The target is an ETS domain-containing protein, and the sequence used here may be just one domain of it. Its site is a largely helical surface bordered by loops, and the binder is a 122-residue nanobody. All structures and binding effects described here are computed, so however plausible they look, they are predictions and not measurements.

Target sequence: NGPIQLWQFLLDLLMNPNYCHVIAWTGDGWEFKLINPDKVAELWGRQKCKPKMNYEKLSRGLRYYYDKKIIIKTAGKRYVYRFICDMKQLVMSDSPSEL

Starting nanobody: EVQLVESGGRLVRTGGSLRLSCAASGRTFSDYNMGWFRQAPGKEREVVAAILKGNGPSWHADFVKGRFTISRDNAKNTVYLQMNSLKPEDTAVYYCAAFTIGFITSEDEVYWGQGTQVTVSS

Structure prediction before any mutation:
Amino acid sequence: NGPIQLWQFLLDLLMNPNYCHVIAWTGDGWEFKLINPDKVAELWGRQKCKPKMNYEKLSRGLRYYYDKKIIIKTAGKRYVYRFICDMKQLVMSDSPSEL
Amino acid sequence: EVQLVESGGRLVRTGGSLRLSCAASGRTFSDYNMGWFRQAPGKEREVVAAILKGNGPSWHADFVKGRFTISRDNAKNTVYLQMNSLKPEDTAVYYCAAFTIGFITSEDEVYWGQGTQVTVSS
Repeated sequence: NGPIQLWQFLLDLLMNPNYCHVIAWTGDGWEFKLINPDKVAELWGRQKCKPKMNYEKLSRGLRYYYDKKIIIKTAGKRYVYRFICDMKQLVMSDSPSEL
Repeated sequence: EVQLVESGGRLVRTGGSLRLSCAASGRTFSDYNMGWFRQAPGKEREVVAAILKGNGPSWHADFVKGRFTISRDNAKNTVYLQMNSLKPEDTAVYYCAAFTIGFITSEDEVYWGQGTQVTVSS
């Protein structure tokens, strides 16, 4: 178990029904929207013990992923992003061994 | 807790089609990711397809892309695998699984069905 990365954290939120009003899949493949970007940033800050985390800082982390081909921004839609990497690796690499 | 029962496996000819069903009983079916796995004799179990909860997307292994489609119907507590253009190498026991993935929480859960045999003859 290494430290959780931002993309892992976002996927955990997306799969957790308690956060469906904060972040959600748009229904277009692996595209998602930060419904409440400030709350997402607050939750991320709690995870990293960084109480001054905000959406501006979180969004810089997302832009880092563009060059790594993990996440891109959906053009023309505010707060909408998409996972573009091999999702088997993202979803199944740290699952129970039989998955 | 979730109990899973697969059905629909049978003998088919190469090029044929099958639809597998996996009926779930228990609460909160919609709170689980669902997947299909298969295991051929002498081989390791391998993931075929998965569909994430929360109206999430689906994923299919490269060896079945364009041929198999996973879907779920939360109202019927059922997940499906539509298998088209079947090949002899698709012969295996197919297992349904309900699972969680938690990068934040350390507890993962996996529930397996007993499997359904698919045999594809040449």

Numbering is sequential along each chain, not by an antibody scheme. At the start, the binder's CDR2 loop rests on target Met15, Trp25 and Trp30, while its CDR3 residues Phe103 and Ile104 sit around target Asp12. The framework and the ends of CDR3 meet the target's C-terminal stretch. Every edit is to the binder, and each mutant is made from and compared with the parent, the best design so far.

The p.Gly54Asn edit in CDR2 is thought to leave the nanobody better able to bind. Glycine only grazes target Trp25, whereas asparagine lies against target Met15 and Pro17 and hydrogen-bonds to the backbone of Leu14. A side chain here probably helps by covering surface that glycine cannot reach. The edit is carried forward.

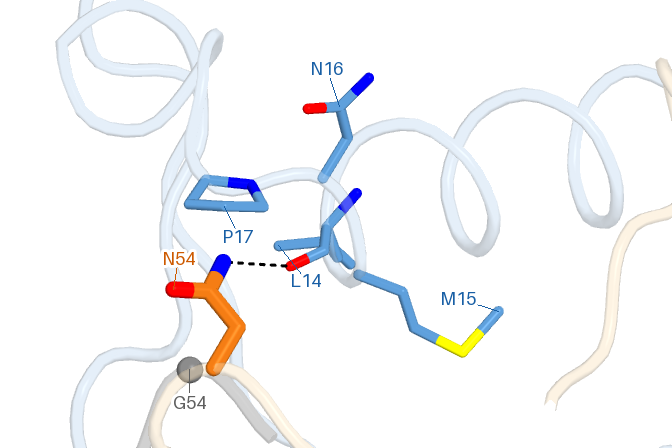
The p.Gly54Asn edit beside target Leu14, Met15 and Pro17, with the old residue gray, the new one orange and target residues blue. Each close-up shows one of several predicted models, with close polar atoms joined by dashes; some don't hold up in repeat predictions, and the text doesn't count them.

For p.Val110Arg in CDR3, predicted affinity is higher than the parent's. Valine rests on target Pro96, while arginine hydrogen-bonds to the backbone of target Val91 and Ser93. Backbone carbonyls are often exposed where a helix ends, which may explain why a long hydrogen-bond donor suits this spot. The parent now carries Asn54 and Arg110.

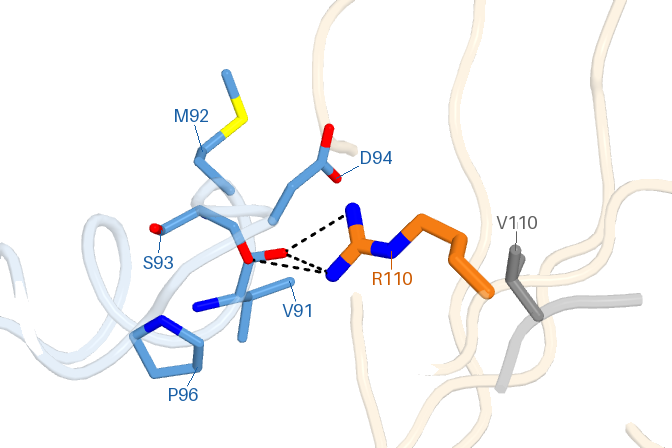
The p.Val110Arg edit with target Val91, Ser93 and Pro96.

Applied to this parent, p.Arg110Tyr is predicted to be detrimental to binding. Both backbone hydrogen bonds disappear, and the ring only skims target Val91, Met92 and Pro96. Tyrosine has a donor of its own, but apparently cannot place it where arginine does.

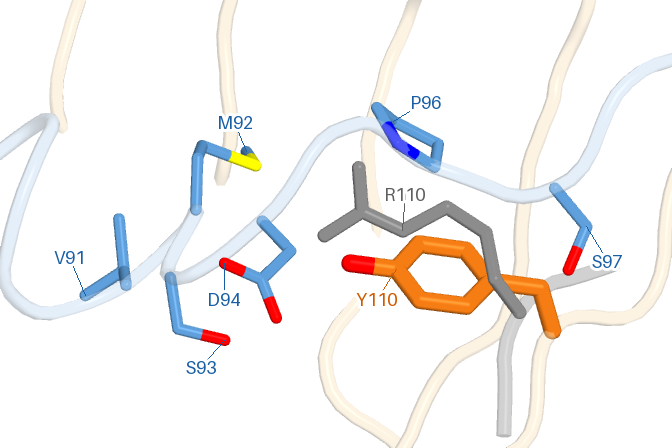
The p.Arg110Tyr edit with target Val91, Met92, Ser93 and Pro96.

By the model's reckoning, p.Ile101Tyr in CDR3 gives a weaker binder than the parent. Tyrosine keeps isoleucine's contacts with target Met15 and Leu90, adds Val91 and Pro96, and hydrogen-bonds to the Leu90 backbone. These contacts do not explain the loss, and touching more of the target is no guarantee of a better design.

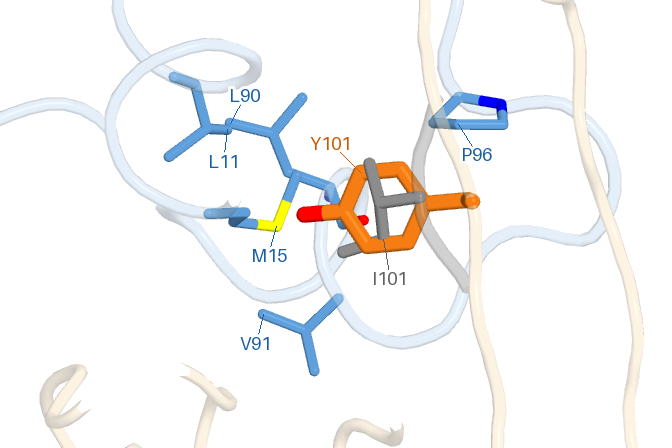
The p.Ile101Tyr edit among target Met15, Leu90, Val91 and Pro96.

If p.Arg110Trp is tested, it is expected to come out behind the parent. The indole lies on target Ser95 and Pro96, but that packing seems a poor exchange for arginine's backbone bonds. Binder Asp108 also ends up near target Asp94, where the two negative charges may repel.

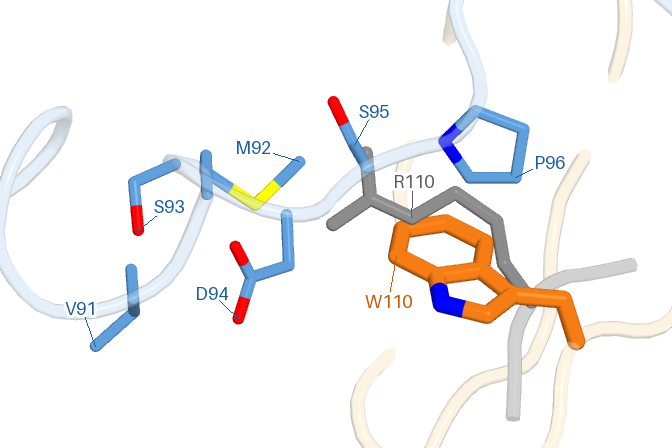
The p.Arg110Trp edit along target Val91 to Pro96.

The p.Asn54Leu edit is thought to leave the nanobody about as able to bind as before. Leucine gives up the bond to target Leu14 but still covers Met15 and Pro17, and binder Leu52 and Lys53 gain contacts with target Met15. Either packing matters more than the hydrogen bond here, or the neighbors compensate. The parent keeps Asn54.

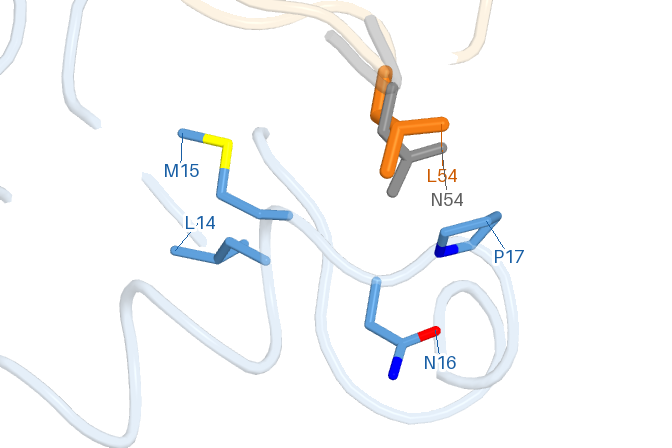
The p.Asn54Leu edit beside target Leu14, Met15 and Pro17.

With p.Arg110Phe, modelled affinity is lower than the parent's. Phenylalanine's side chain cannot donate hydrogen bonds to target Val91 and Ser93, and it finds no lasting contact in their place. A ring seems to offer little to this stretch of backbone.

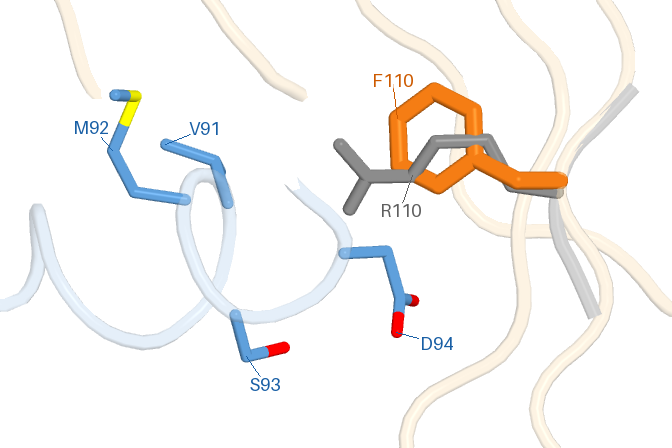
The p.Arg110Phe edit along target Val91 to Asp94.

The p.Arg110Leu edit is predicted to be highly detrimental to binding. Leucine also loses both backbone bonds and has no stable partner, while binder Ile101 and Phe103 come off target Leu90. That wider disturbance of CDR3 may be why it costs more than the aromatic replacements.

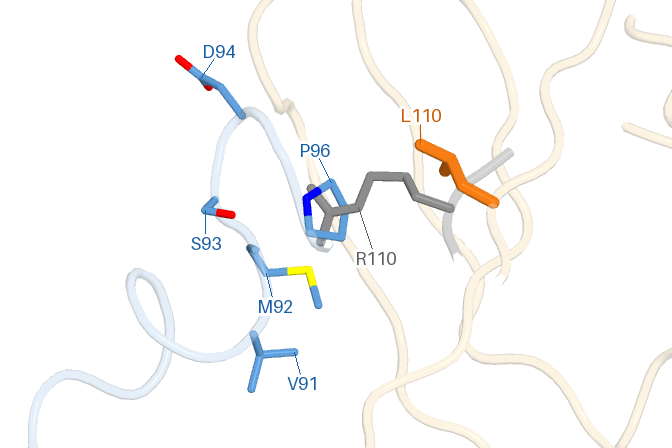
The p.Arg110Leu edit with target Val91, Ser93 and Pro96.

The model rates p.Pro57Met in CDR2 a far weaker binder than the parent. Proline nestles against target Trp25, Gly29 and Trp30, and with methionine the nanobody cannot be placed reliably on the target. Proline's compact ring probably both fits the tryptophans and holds the loop in shape.

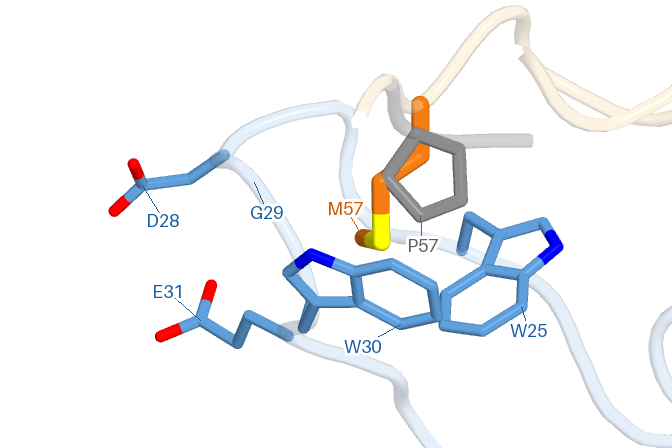
The p.Pro57Met mutant laid onto the parent's pose, with target Trp25, Gly29 and Trp30.

In a test, p.Asn55Gly in CDR2 is expected to trail the parent. Both residues merely brush target Trp25, so direct contacts do not account for the result. Binder Leu52, Lys53 and Asn54 alter their contacts with target Met15, and glycine may make the loop too flexible.

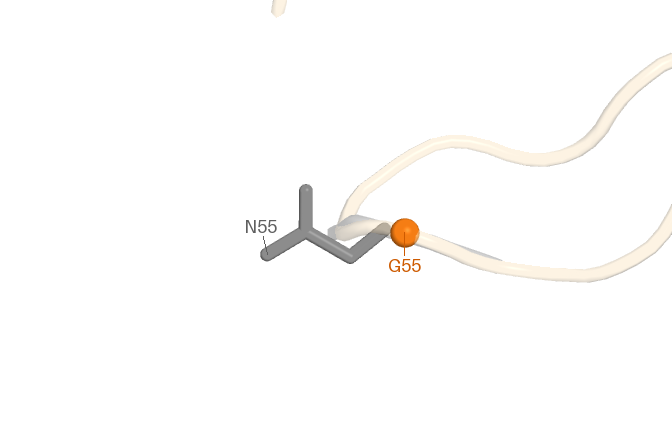
The p.Asn55Gly edit, with no target residue near enough to draw.

The p.Leu52Asp edit in CDR2 is thought to leave the nanobody much less able to bind. Leucine sits against target Trp30, whereas the mutant has no dependable bound arrangement. The likely cause is the cost of burying a negative charge in a hydrophobic patch.

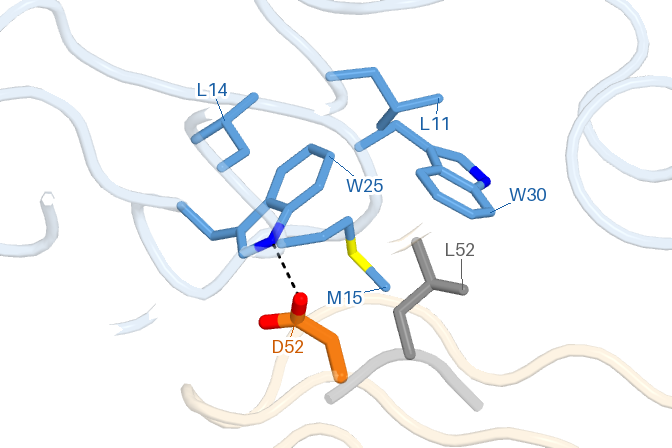
The p.Leu52Asp edit among target Leu11, Leu14, Met15, Trp25 and Trp30.

For p.Phe103Pro in CDR3, computed affinity is far below the parent's. Phenylalanine spans target Ile4, Trp7, Gln8, Asp12 and Leu90, and its backbone hydrogen-bonds to Asp12. Proline retains only Ile4 and Gln8. It lacks both the broad aromatic ring and a backbone NH, and either loss could contribute.

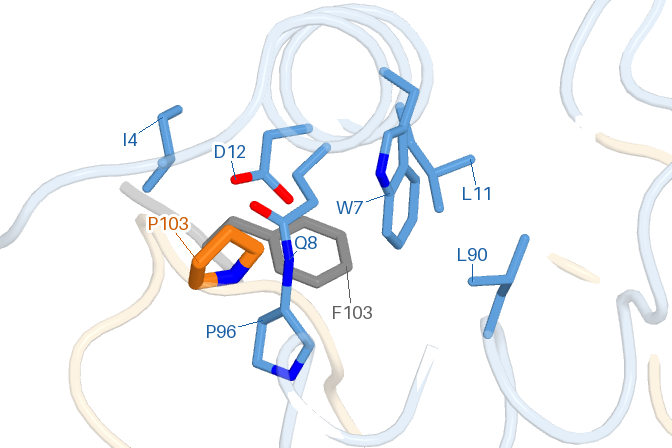
The p.Phe103Pro edit with target Ile4, Trp7, Gln8, Asp12 and Leu90.

Applied to the parent, p.Gly102His in CDR3 is predicted to be roughly neutral for binding. Histidine, like glycine, makes only glancing contact with target Asp12, so there seems to be room for a side chain but little for it to do. Elsewhere, binder Ser58 and Trp59 gain contacts, while Arg110 loses its bond to target Val91. Gly102 stays.

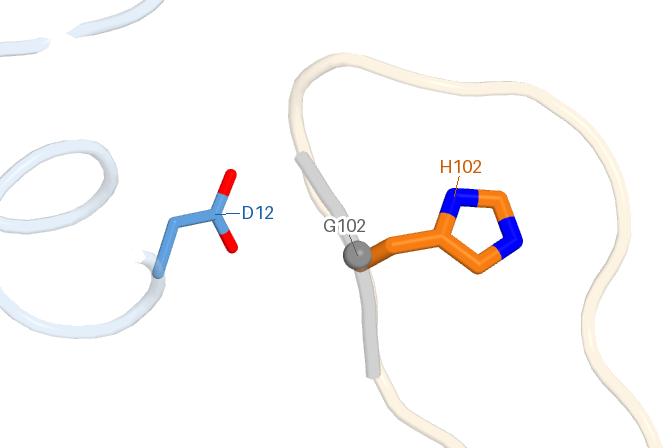
The p.Gly102His edit beside target Asp12.

By the model's reckoning, p.Asn54Ile together with p.Pro57Tyr makes a far weaker binder. In the parent, these positions cover the target patches around Met15 and Trp30, but the mutant yields no trustworthy complex. The edits cannot be separated, although the earlier single mutants make the loss of proline the likelier cause.

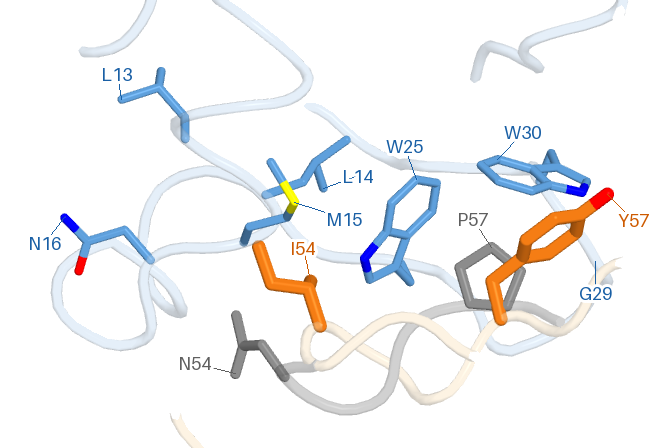
The p.Asn54Ile and p.Pro57Tyr mutant laid onto the parent's pose, with target Leu14, Met15, Trp25 and Trp30.

If p.Ser58Arg in CDR2 and p.Ser106Gly in CDR3 are tested together, they are expected to come out ahead of the parent. Position 58 hardly meets target Trp30 before or after. Ser106 has no stable contact, and Gly106 only just reaches target Asn1 and Ser97. The clearer change is at binder Asp108, which now lies against target Pro96 and hydrogen-bonds to the backbone and side chain of Ser97, although binder Ile104 loses its backbone bond to target Asp12. Glycine may let CDR3 settle differently, but neither edit is tried alone, so neither can take the credit. Both are carried forward.

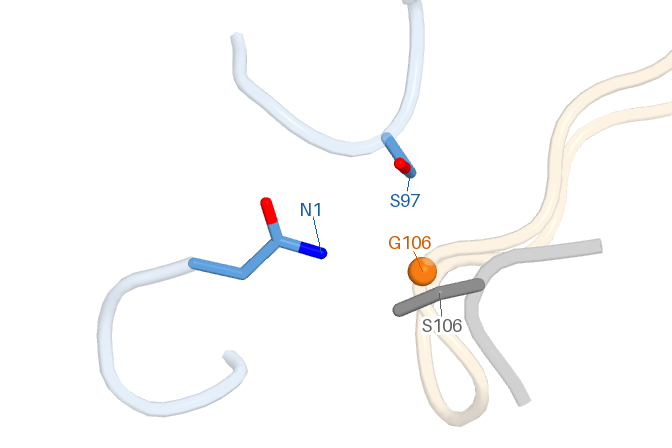
The p.Ser106Gly edit with target Asn1 and Ser97.

The p.Phe103Asn edit is thought to leave this new parent much less able to bind. Phenylalanine here touches a broad pocket that includes target Ile4, Trp7, Leu11, Met15 and Leu90. Asparagine reaches only target Gln8 and Asp12, though it hydrogen-bonds to both. Taken with the proline mutant, this suggests that hydrophobic bulk is what counts at this position.

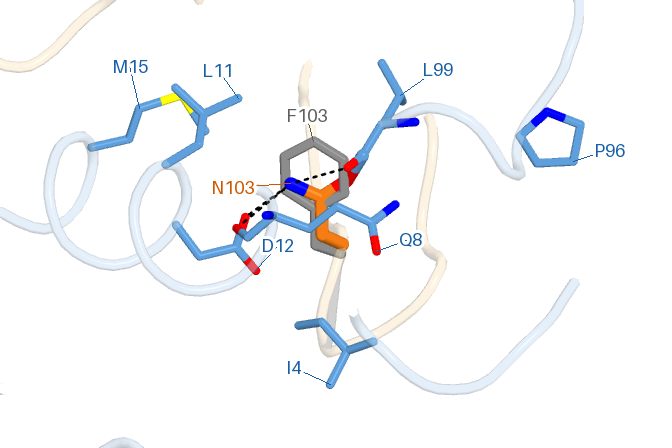
The p.Phe103Asn edit with target Ile4, Gln8, Leu11, Asp12 and Met15.

For p.Asn55Pro combined with p.Pro57Asp, predicted affinity is far lower than the parent's. Asn55 has only a faint contact with target Trp25, while Pro57 fits against Trp25 and Trp30, and no reliable binding mode emerges once both are replaced. Moving the proline may distort CDR2, and aspartate is probably a poor partner for the tryptophans, but the share of each edit is unknown.

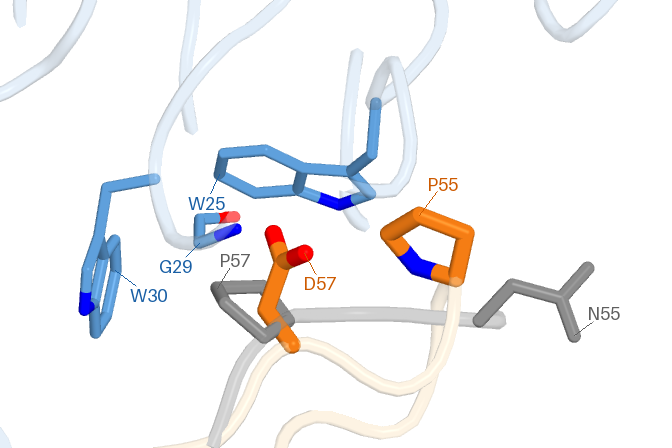
The p.Asn55Pro and p.Pro57Asp mutant laid onto the parent's pose, with target Trp25, Gly29 and Trp30.

The p.Asp108Arg edit in CDR3 is predicted to be about neutral for binding. Aspartate engages target Ser95 to Ser97, whereas arginine lies along target Ser93 and Asp94 and bonds to the backbone of Leu90 and Ser93. Binder Arg110 loses its own bond to target Ser93, and binder Ile104 regains its bond to target Asp12. The gains and losses appear to cancel, and Asp108 stays.

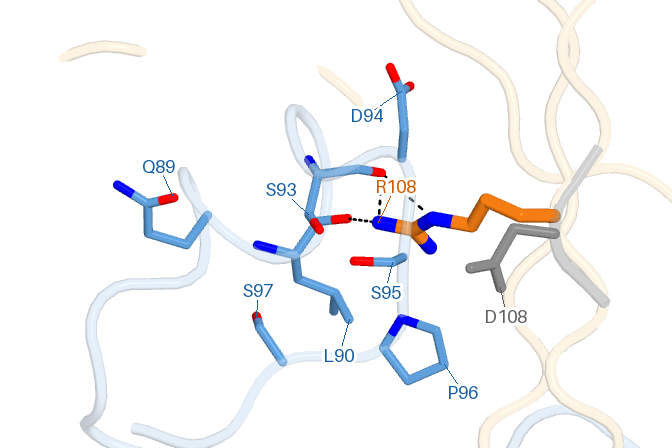
The p.Asp108Arg edit with target Leu90 and Ser93 to Ser97.

The model rates p.Lys53Gly in CDR2 a far weaker binder than the parent. Lysine leans on target Met15, and glycine makes no lasting contact. Binder Asn54 also loses its hold on target Leu14, Met15 and Pro17, so lysine probably helps position its neighbor as well as supplying packing of its own.

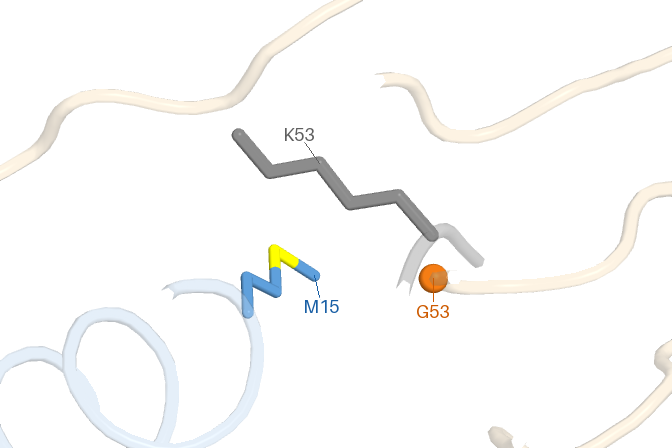
The p.Lys53Gly edit beside target Met15.

The best design overall carries p.Gly54Asn, p.Ser58Arg, p.Ser106Gly and p.Val110Arg. It is predicted to bind far better than the starting nanobody, and its interface is modelled with confidence.

Final nanobody: EVQLVESGGRLVRTGGSLRLSCAASGRTFSDYNMGWFRQAPGKEREVVAAILKNNGPRWHADFVKGRFTISRDNAKNTVYLQMNSLKPEDTAVYYCAAFTIGFITGEDERYWGQGTQVTVSS

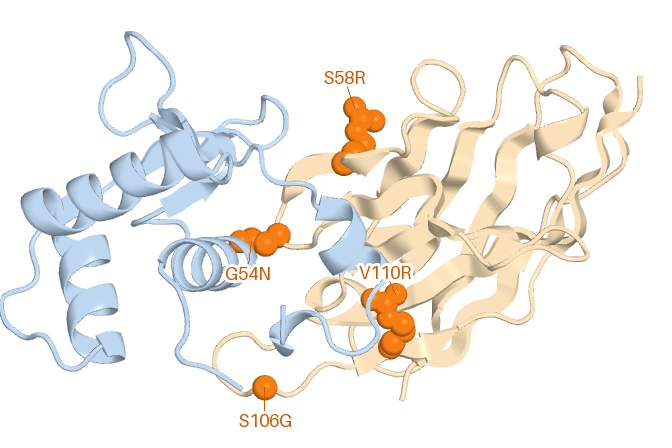
The whole final complex, with the target pale blue, the binder pale orange and side chains that differ from the start as orange spheres.

The predictions favor a binder with a hydrophobic center and hydrogen bonds at its edge. In CDR3, that means a large nonpolar ring at 103 for the pocket around target Ile4, Trp7 and Leu11, isoleucine over tyrosine at 101, and arginine at 110 to reach the backbone of target Val91 and Ser93. In CDR2, they favor Leu52 and Pro57 against the target's tryptophan patch, Lys53 on target Met15, and a side chain such as asparagine or leucine at 54 to cover target Met15 and Pro17. Binder Arg58 and Gly106 are favored as a pair, while position 102 tolerates histidine and 108 tolerates arginine.

The same predictions argue against aromatic or aliphatic residues at binder position 110, proline or a small polar residue at 103, a negative charge at 52, glycine at 53 or 55, and giving up the proline at 57.